The target was an ArsR family transcriptional regulator from Desulfovibrionaceae.

Target sequence: MKNRTLDALQGACRRAVILRFLSEDPDHAMETRLLRSALKAVSYGVPLRQVNEDAAWLELRGLVACENAEDMLIVRITRRGLDVVAGDETVDGVERSYMEM

Starting binder sequence: DFLYYFNFNDDDDDDDDDDEDDDDIYRIIEYLARKVEKEPLSPFLVELFAYLVVKYFRRTGDKEYLRSVLERLRNSPHGRRVYEIVLALLSQ

In silico complex, binder last:
């Protein structure tokens, strides 16, 4: 599992960008349609289903917490997710934050 | 940078419209309009919000909704910058 494919690297980068967006939000939370639109604006355009899958993937690893509110899925970054964005922790499947350059 | 993101989607047709329909854009606008009543947005989201308001208007032609959103932004504690950018984009 140490060989990275282009798809795996793209997913790792996209998830890192999601965490960065959340970390920069004053409430540390964004709805997934907004996340998708933000990702598209920075050339990580994917269908909403992929954003929802990324949010679930991140939640399983304790990097975000997801909440259904009415017709919205709200994604909130956790302390562990903030540590990953800061580079204080690494998680396989999330690209290191400074590698977003 | 934020200016880069702001500029690449002026009046341009969107190459991914089949995945982000008008209803999705409407829901994002409503989410962000409520958000700026309570808290500021990051500079990136300020620009994205303004872009989406203009995109929605250009795709739907809904002048009444545009004016409603502009009034809410003008009267919102954290919506002034978004309001100004929307007006700037509409003058292009």
């Amino acid at each position: 599992m140490k060989n990275r494919t282009l798809d795996a690297l793209q997913g790792a980068c996209r998830r890192a960008v999601i965490l960065r967006f959340l970390s920069e939000d004053p409430d540390h939370a964004m709805e997934t349609r907004l996340l998708r639109s933000a990702l598209k604006a920075v050339s990580y355009g994917v269908p909403l289903r992929q954003v929802n899958e990324d949010a679930a993937w991140l939640e399983l690893r304790g990097l975000v917490a997801c909440e259904n509110a009415e017709d919205m899925l709200i994604v909130r970054i956790t302390r562990r997710g903030l540590d990953v964005v800061a580079g204080d922790e690494t998680v396989d499947g999330v690209e290191r934050s400074y590698m977003e350059m | 940078d934020f200016l880069y993101y702001f500029n690449f989607n002026d009046d341009d047709d969107d190459d991914d419209d089949d995945d982000e329909d008008d209803d999705d854009i409407y829901r994002i606008i409503e989410y962000l309009a409520r958000k700026v009543e309570k808290e500021p947005l990051s500079p990136f989201l300020v620009e994205l919000f303004a872009y989406l308001v203009v995109k929605y208007f250009r795709r739907t032609g809904d002048k009444e909704y545009l004016r409603s959103v502009l009034e809410r932004l003008r009267n919102s504690p954290h919506g002034r910058r978004v309001y100004e950018i929307v007006l700037a984009l509409l003058s292009q």

All structures and binding outcomes described here came from computation, and none was measured experimentally.

## Candidate 1: D16E and L45E

In the starting design, the initial reference, binder Asp16 lay against target Lys40, and Leu45, in the binder's second helix, contacted target Met30 and Leu34. With D16E and L45E together, the predicted verdict was a large loss. No reliable binding arrangement emerged. A charge placed against two hydrophobic side chains was the likelier cause, although the substitutions were not separated here.

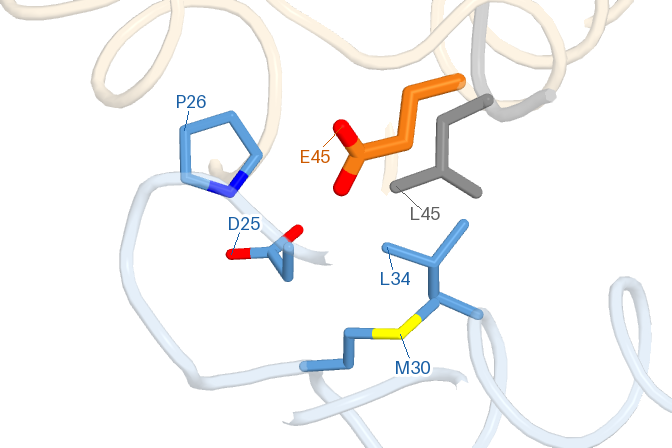
L45E near target Met30 and Leu34, with the old side chain gray, the new one orange and target residues blue. These views use one predicted model apiece and draw its polar contacts as dashes; only those that persist from model to model count as bonds in the text.

## Candidate 2: D14Y and F44M

Binder Asp14 had no persistent target contact, whereas Phe44, in the second helix, touched target Phe21, Ala38, Ala41 and Val42. With D14Y and F44M, the complex was expected to form less readily. Tyr14 reached target Lys40, but Met44 retained only Phe21 and Ala38. Poorer coverage of this hydrophobic patch may have contributed.

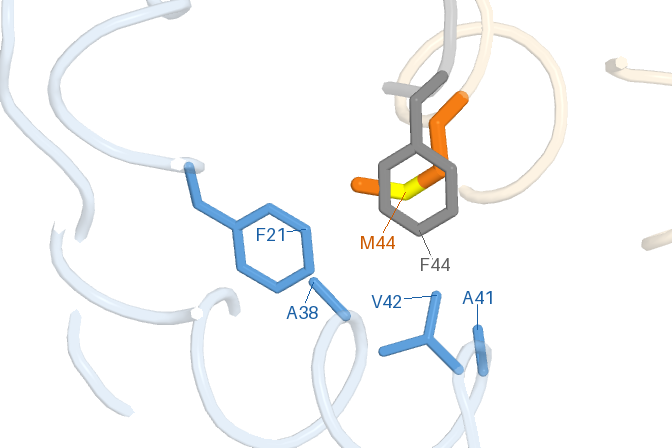
F44M beside target Phe21, Ala38, Ala41 and Val42.

## Candidate 3: D18G

D18G removed a binder loop side chain that had no lasting target contact. What it produced in the model was essentially unaltered binding. Gly18 gained a backbone hydrogen bond to target Arg36 as binder Asp19 lost one, apparently an even exchange.

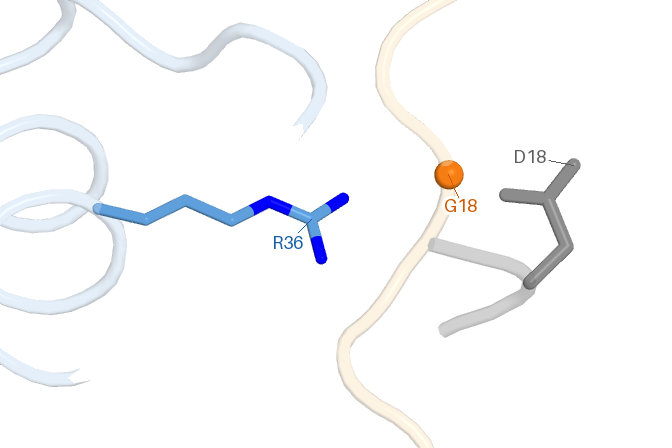
D18G near target Arg36.

## Candidate 4: D19W and F44M

Binder Asp19 engaged target Arg36 through packing, a backbone hydrogen bond and a salt bridge, while Phe44 covered the patch around target Phe21. D19W with F44M appeared strongly detrimental to predicted binding. Trp19 lost only the salt bridge, and Met44 again missed target Ala41 and Val42. These losses together may have outweighed a new contact between binder Tyr31 and target Ile74.

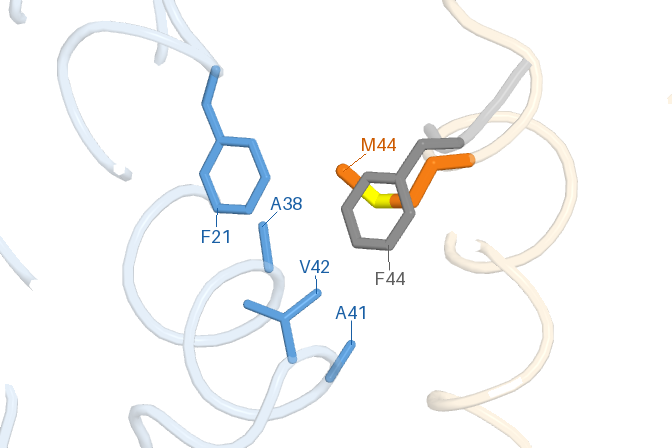
F44M with target Phe21, Ala38, Ala41 and Val42.

## Candidate 5: L32M and K35N

In the binder's first helix, Leu32 rested on target Leu34 and Lys35 formed a salt bridge with target Asp25. L32M with K35N was notable for greatly impairing modelled binding. The complex could not be placed with confidence. Asparagine cannot supply lysine's positive charge, and methionine may have fitted Leu34 less well, so either could have been responsible.

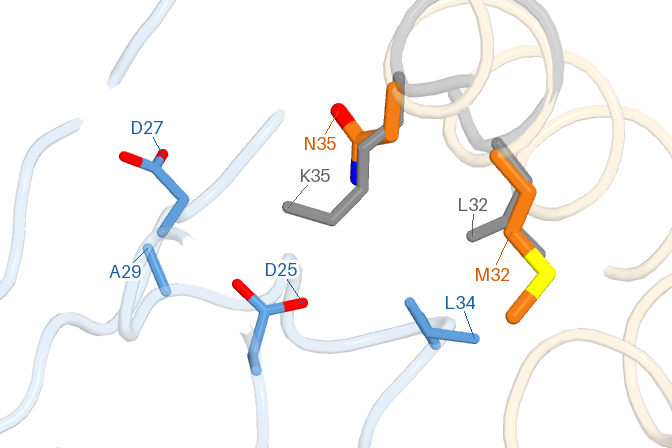
L32M and K35N, overlaid on the reference pose, near target Asp25, Asp27 and Leu34.

## Candidate 6: D14Y and L52M

Binder Asp14 made no regular target contact, and Leu52, in the second helix, only grazed target Ser37. For D14Y with L52M, the computed verdict was a loss. Neither position changed its contacts. Elsewhere, binder Tyr31 reached target Ile74, Asp19 lost its backbone hydrogen bond to target Arg36, and binder Lys55 no longer lay near target Lys40. These mixed shifts offered no clear explanation.

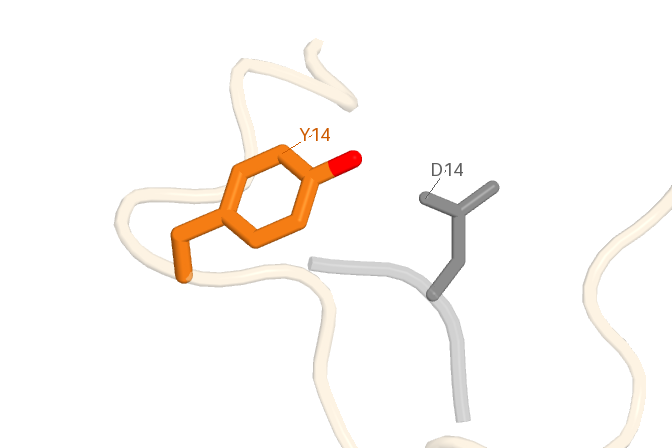
D14Y, with the old binder overlaid on the new pose and no target residue close enough to draw.

## Candidate 7: D16E

D16E alone lengthened the acidic binder side chain that lay against target Lys40. The complex was predicted to form about as readily as the reference. Glu16 held no consistent contact, suggesting that the Lys40 contact was dispensable and that L45E had caused the first candidate's loss.

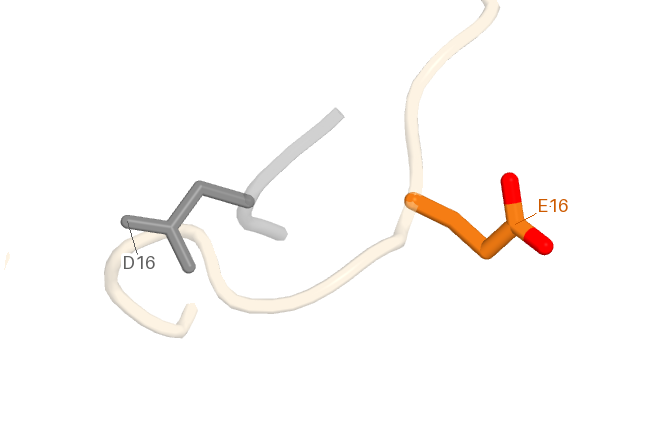
D16E, with the old binder overlaid on the new pose and no target residue within drawing range.

## Candidate 8: R27E and L32Y

Arg27, in the binder's first helix, formed a salt bridge with target Asp71 but also pressed against the like-charged target Arg33. Binder Leu32 touched target Leu34. What R27E and L32Y produced was much weaker predicted binding, with no dependable pose. Glu27 may have been repelled by Asp71, or Tyr32 may have been too bulky beside Leu34.

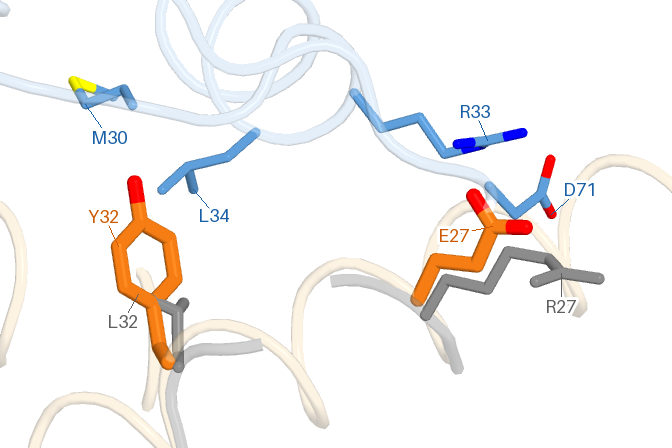
R27E and L32Y, overlaid on the reference pose, near target Met30, Arg33, Leu34 and Asp71.

## Candidate 9: L45A

L45A shortened the binder side chain that contacted target Met30 and Leu34. It appeared highly detrimental to modelled binding, and no convincing complex was obtained. Since alanine introduced no charge, position 45 probably needed hydrophobic bulk, which neither alanine nor glutamate provided.

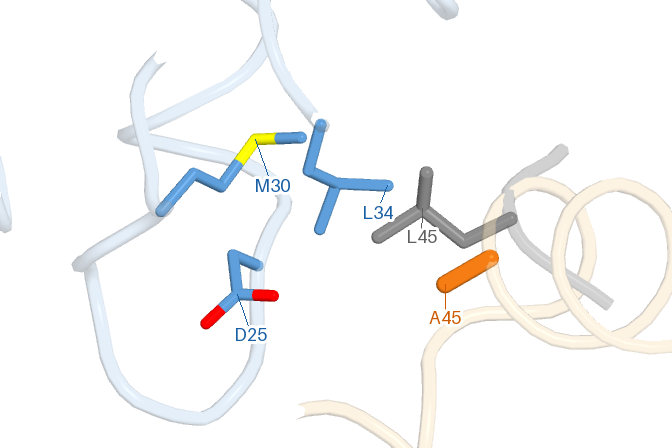
L45A beside target Met30 and Leu34.

## Candidate 10: R27Y and F44Y

Binder Arg27 lay against target Arg33 and paired with target Asp71, while Phe44 occupied the hydrophobic patch. R27Y with F44Y stood out for severely impairing predicted binding. Tyr27 kept the Arg33 contact, but nothing replaced the salt bridge. Tyr44 lost target Ala41 and hydrogen-bonded to the backbone of target Ala38. Its hydroxyl may have suited this nonpolar site poorly, though the two effects could not be distinguished.

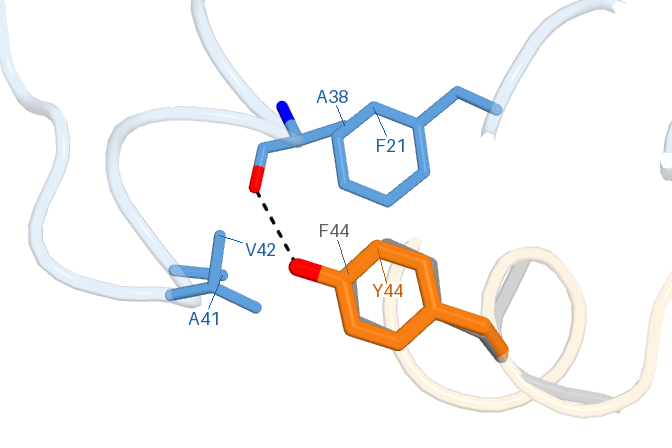
F44Y beside target Phe21, Ala38, Ala41 and Val42.

## Candidate 11: D16E and R27F

Binder Asp16 touched target Lys40, and Arg27 contacted target Arg33 and Asp71. For D16E with R27F, the predicted verdict was a gain, and this candidate became the reference, carrying both substitutions forward.

Glu16 again had no stable contact, while Phe27 lay against target Glu31, Arg33 and Met72. The backbone hydrogen bond to target Arg36 passed from binder Asp19 to Asp18, and binder Asp24 stopped packing against Arg33. Because D16E alone had been neutral, R27F probably accounted for the gain. The ring removed a like-charge encounter and added packing that Tyr27 had not achieved, which apparently outweighed the lost salt bridge.

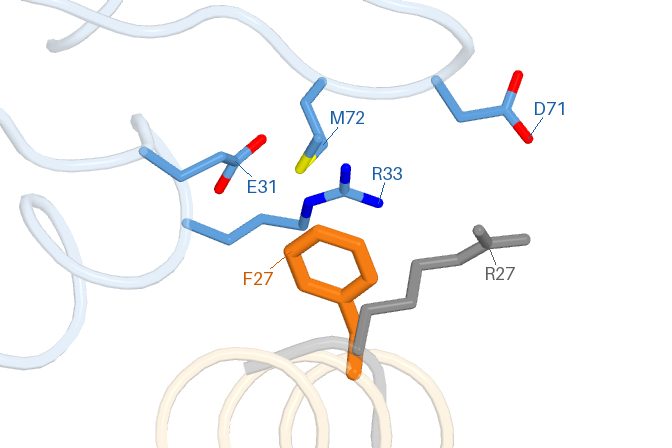
R27F among target Glu31, Arg33, Asp71 and Met72.

## Candidate 12: Y4K

Y4K altered a residue near the binder's N-terminus that had no sustained target contact. The complex was expected to form about as readily as before. Lys4 likewise stayed out of the interface, which probably explained the indifference.

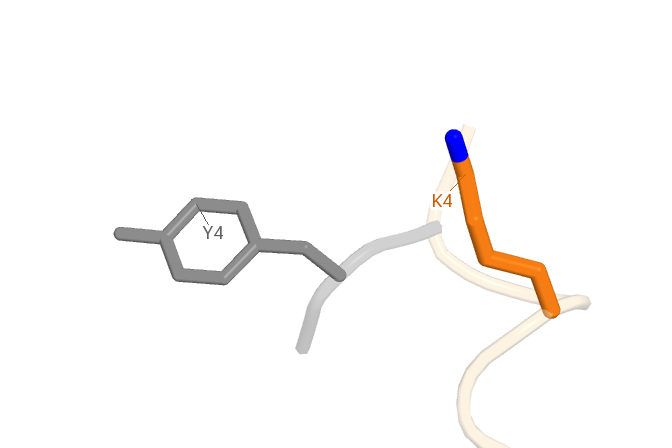
Y4K, with the old binder overlaid on the new pose and no target residue near enough to show.

## Candidate 13: E39V

Glu39, in the loop between the binder's helices, sat close to the similarly charged target Asp25 and Asp27. What E39V produced was tighter predicted binding, and it was retained in a new reference. Val39 packed against Asp27, binder Lys35 gained a second salt bridge, to Asp27, and binder Tyr31 reached target Ile74. Removing the carboxylate probably relieved repulsion and let Lys35 engage the acidic loop more fully.

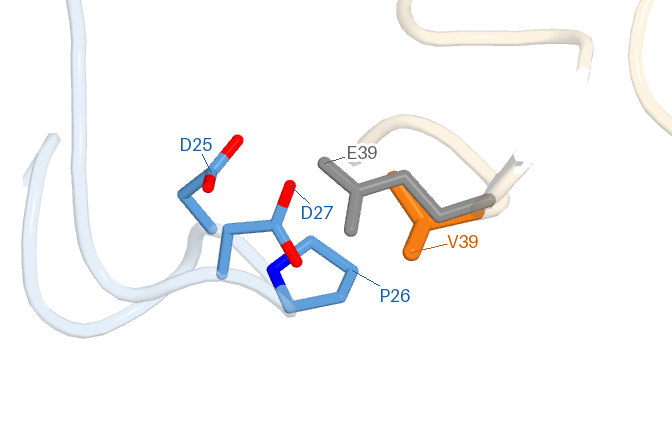
E39V beside target Asp25, Pro26 and Asp27.

## Candidate 14: F44A and L45M

Binder Phe44 covered target Phe21, Ala38, Ala41 and Val42, and its neighbour Leu45 contacted target Met30 and Leu34. F44A with L45M appeared inconsequential for predicted binding, and the pair was not adopted. Ala44 lost its hold on the target, but Met45 kept leucine's partners and extended to Phe21 and Ala38. Binder Ser42 also met target Glu24. Methionine's reach plausibly compensated for the missing ring, suggesting that the two positions could share the patch.

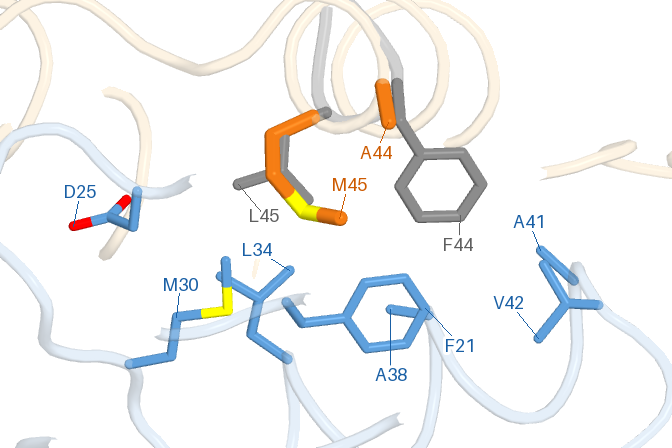
F44A and L45M against target Phe21, Met30, Leu34, Ala38, Ala41 and Val42.

## Candidate 15: K35Y and P40Y

Binder Lys35 bridged target Asp25 and Asp27, and Pro40, in the connecting loop, rested on target Pro26. K35Y with P40Y was notable for sharply impairing computed binding. No trustworthy pose resulted. Loss of the positive charge, loss of proline's backbone restraint or crowding by the two rings could each have contributed.

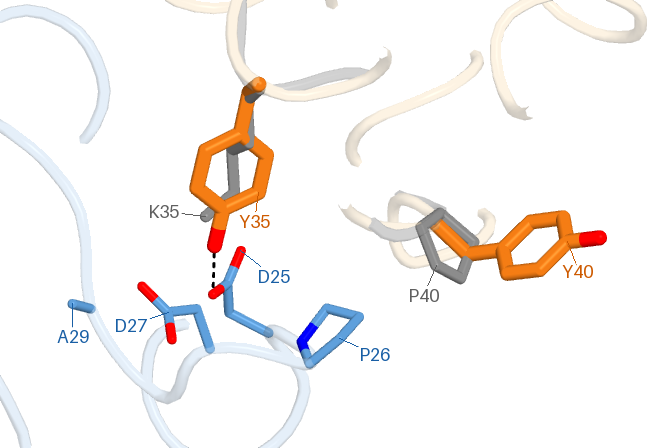
K35Y and P40Y near target Asp25, Pro26 and Asp27.

## Candidate 16: F2L and E20V

Binder Phe2 had no enduring target contact, whereas Glu20, in the acidic loop, touched and hydrogen-bonded to target Ser37. For F2L with E20V, the modelled verdict was a loss. Leu2 remained uninvolved, and Val20 merely brushed target Arg36. The missing hydrogen bond was the likelier cause, despite a salt bridge gained between binder Asp19 and Arg36.

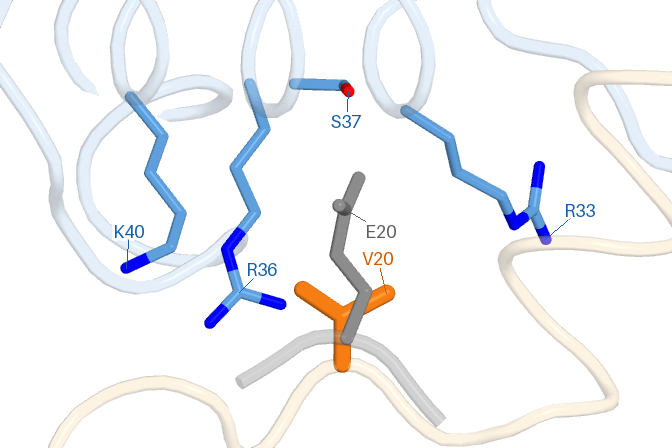
E20V near target Arg33, Arg36, Ser37 and Lys40.

## Candidate 17: L52V

L52V placed a smaller, β-branched side chain where binder Leu52 made marginal contact with target Ser37. The complex was predicted to form less readily. Val52 touched Ser37 just as lightly, so the contacts did not explain the result, although valine's lower helix propensity may have mattered.

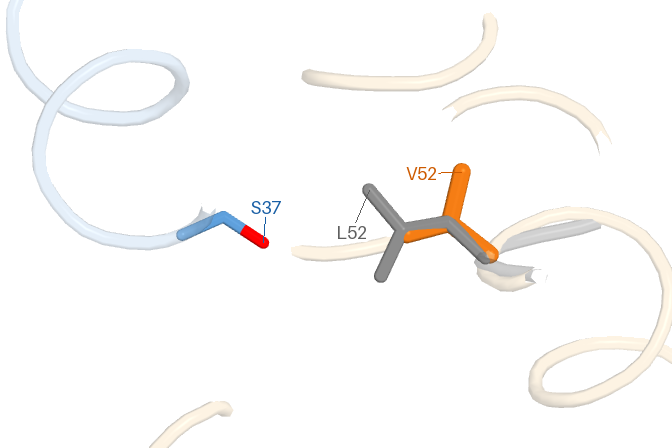
L52V beside target Ser37.

## The final design and the target's preferences

The best design overall was candidate 13, carrying D16E, R27F and E39V. Its interface was modelled with confidence, and its predicted binding exceeded that of the starting design.

Final binder sequence: DFLYYFNFNDDDDDDEDDDEDDDDIYFIIEYLARKVEKVPLSPFLVELFAYLVVKYFRRTGDKEYLRSVLERLRNSPHGRRVYEIVLALLSQ

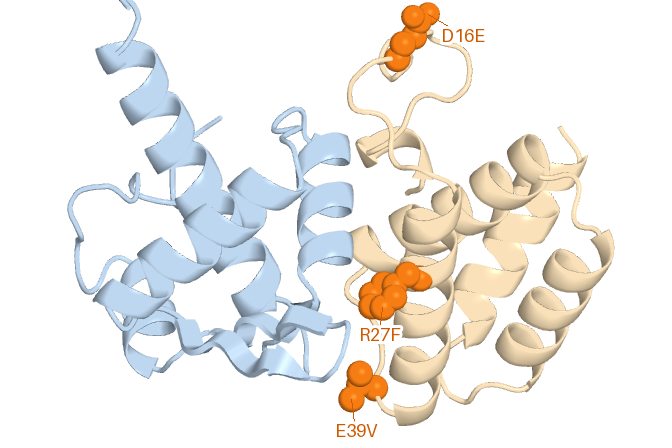
The final complex, with the target pale blue, the binder pale orange and side chains differing from the start as orange spheres.

The predictions favored a hydrophobic centre on target Leu34, contacted by binder Ile28, Tyr31, Leu32 and Leu45. Position 45 called for a sizeable nonpolar side chain. Binder Phe44 covered the adjoining patch around target Phe21, helped by Leu48 on target Ala38, and its removal was tolerated only alongside Met45. At binder position 27, phenylalanine was favored against target Glu31, Arg33 and Met72.

At the edges, the predictions favored complementary polarity. The target's acidic loop, at Asp25 and Asp27, suited binder Lys35 and an uncharged Val39, with Pro40 alongside. Binder Glu20 hydrogen-bonded to target Ser37, while Asp19 and Asp24 paired with target Lys40 and Arg33 in the final model.

The changes to avoid were an acidic residue at binder position 39, alanine or glutamate at 45, and valine at 52. Replacing binder Asp19, Glu20, Leu32, Lys35 or Pro40 also accompanied predicted losses, though only in paired substitutions, so their individual importance remained uncertain.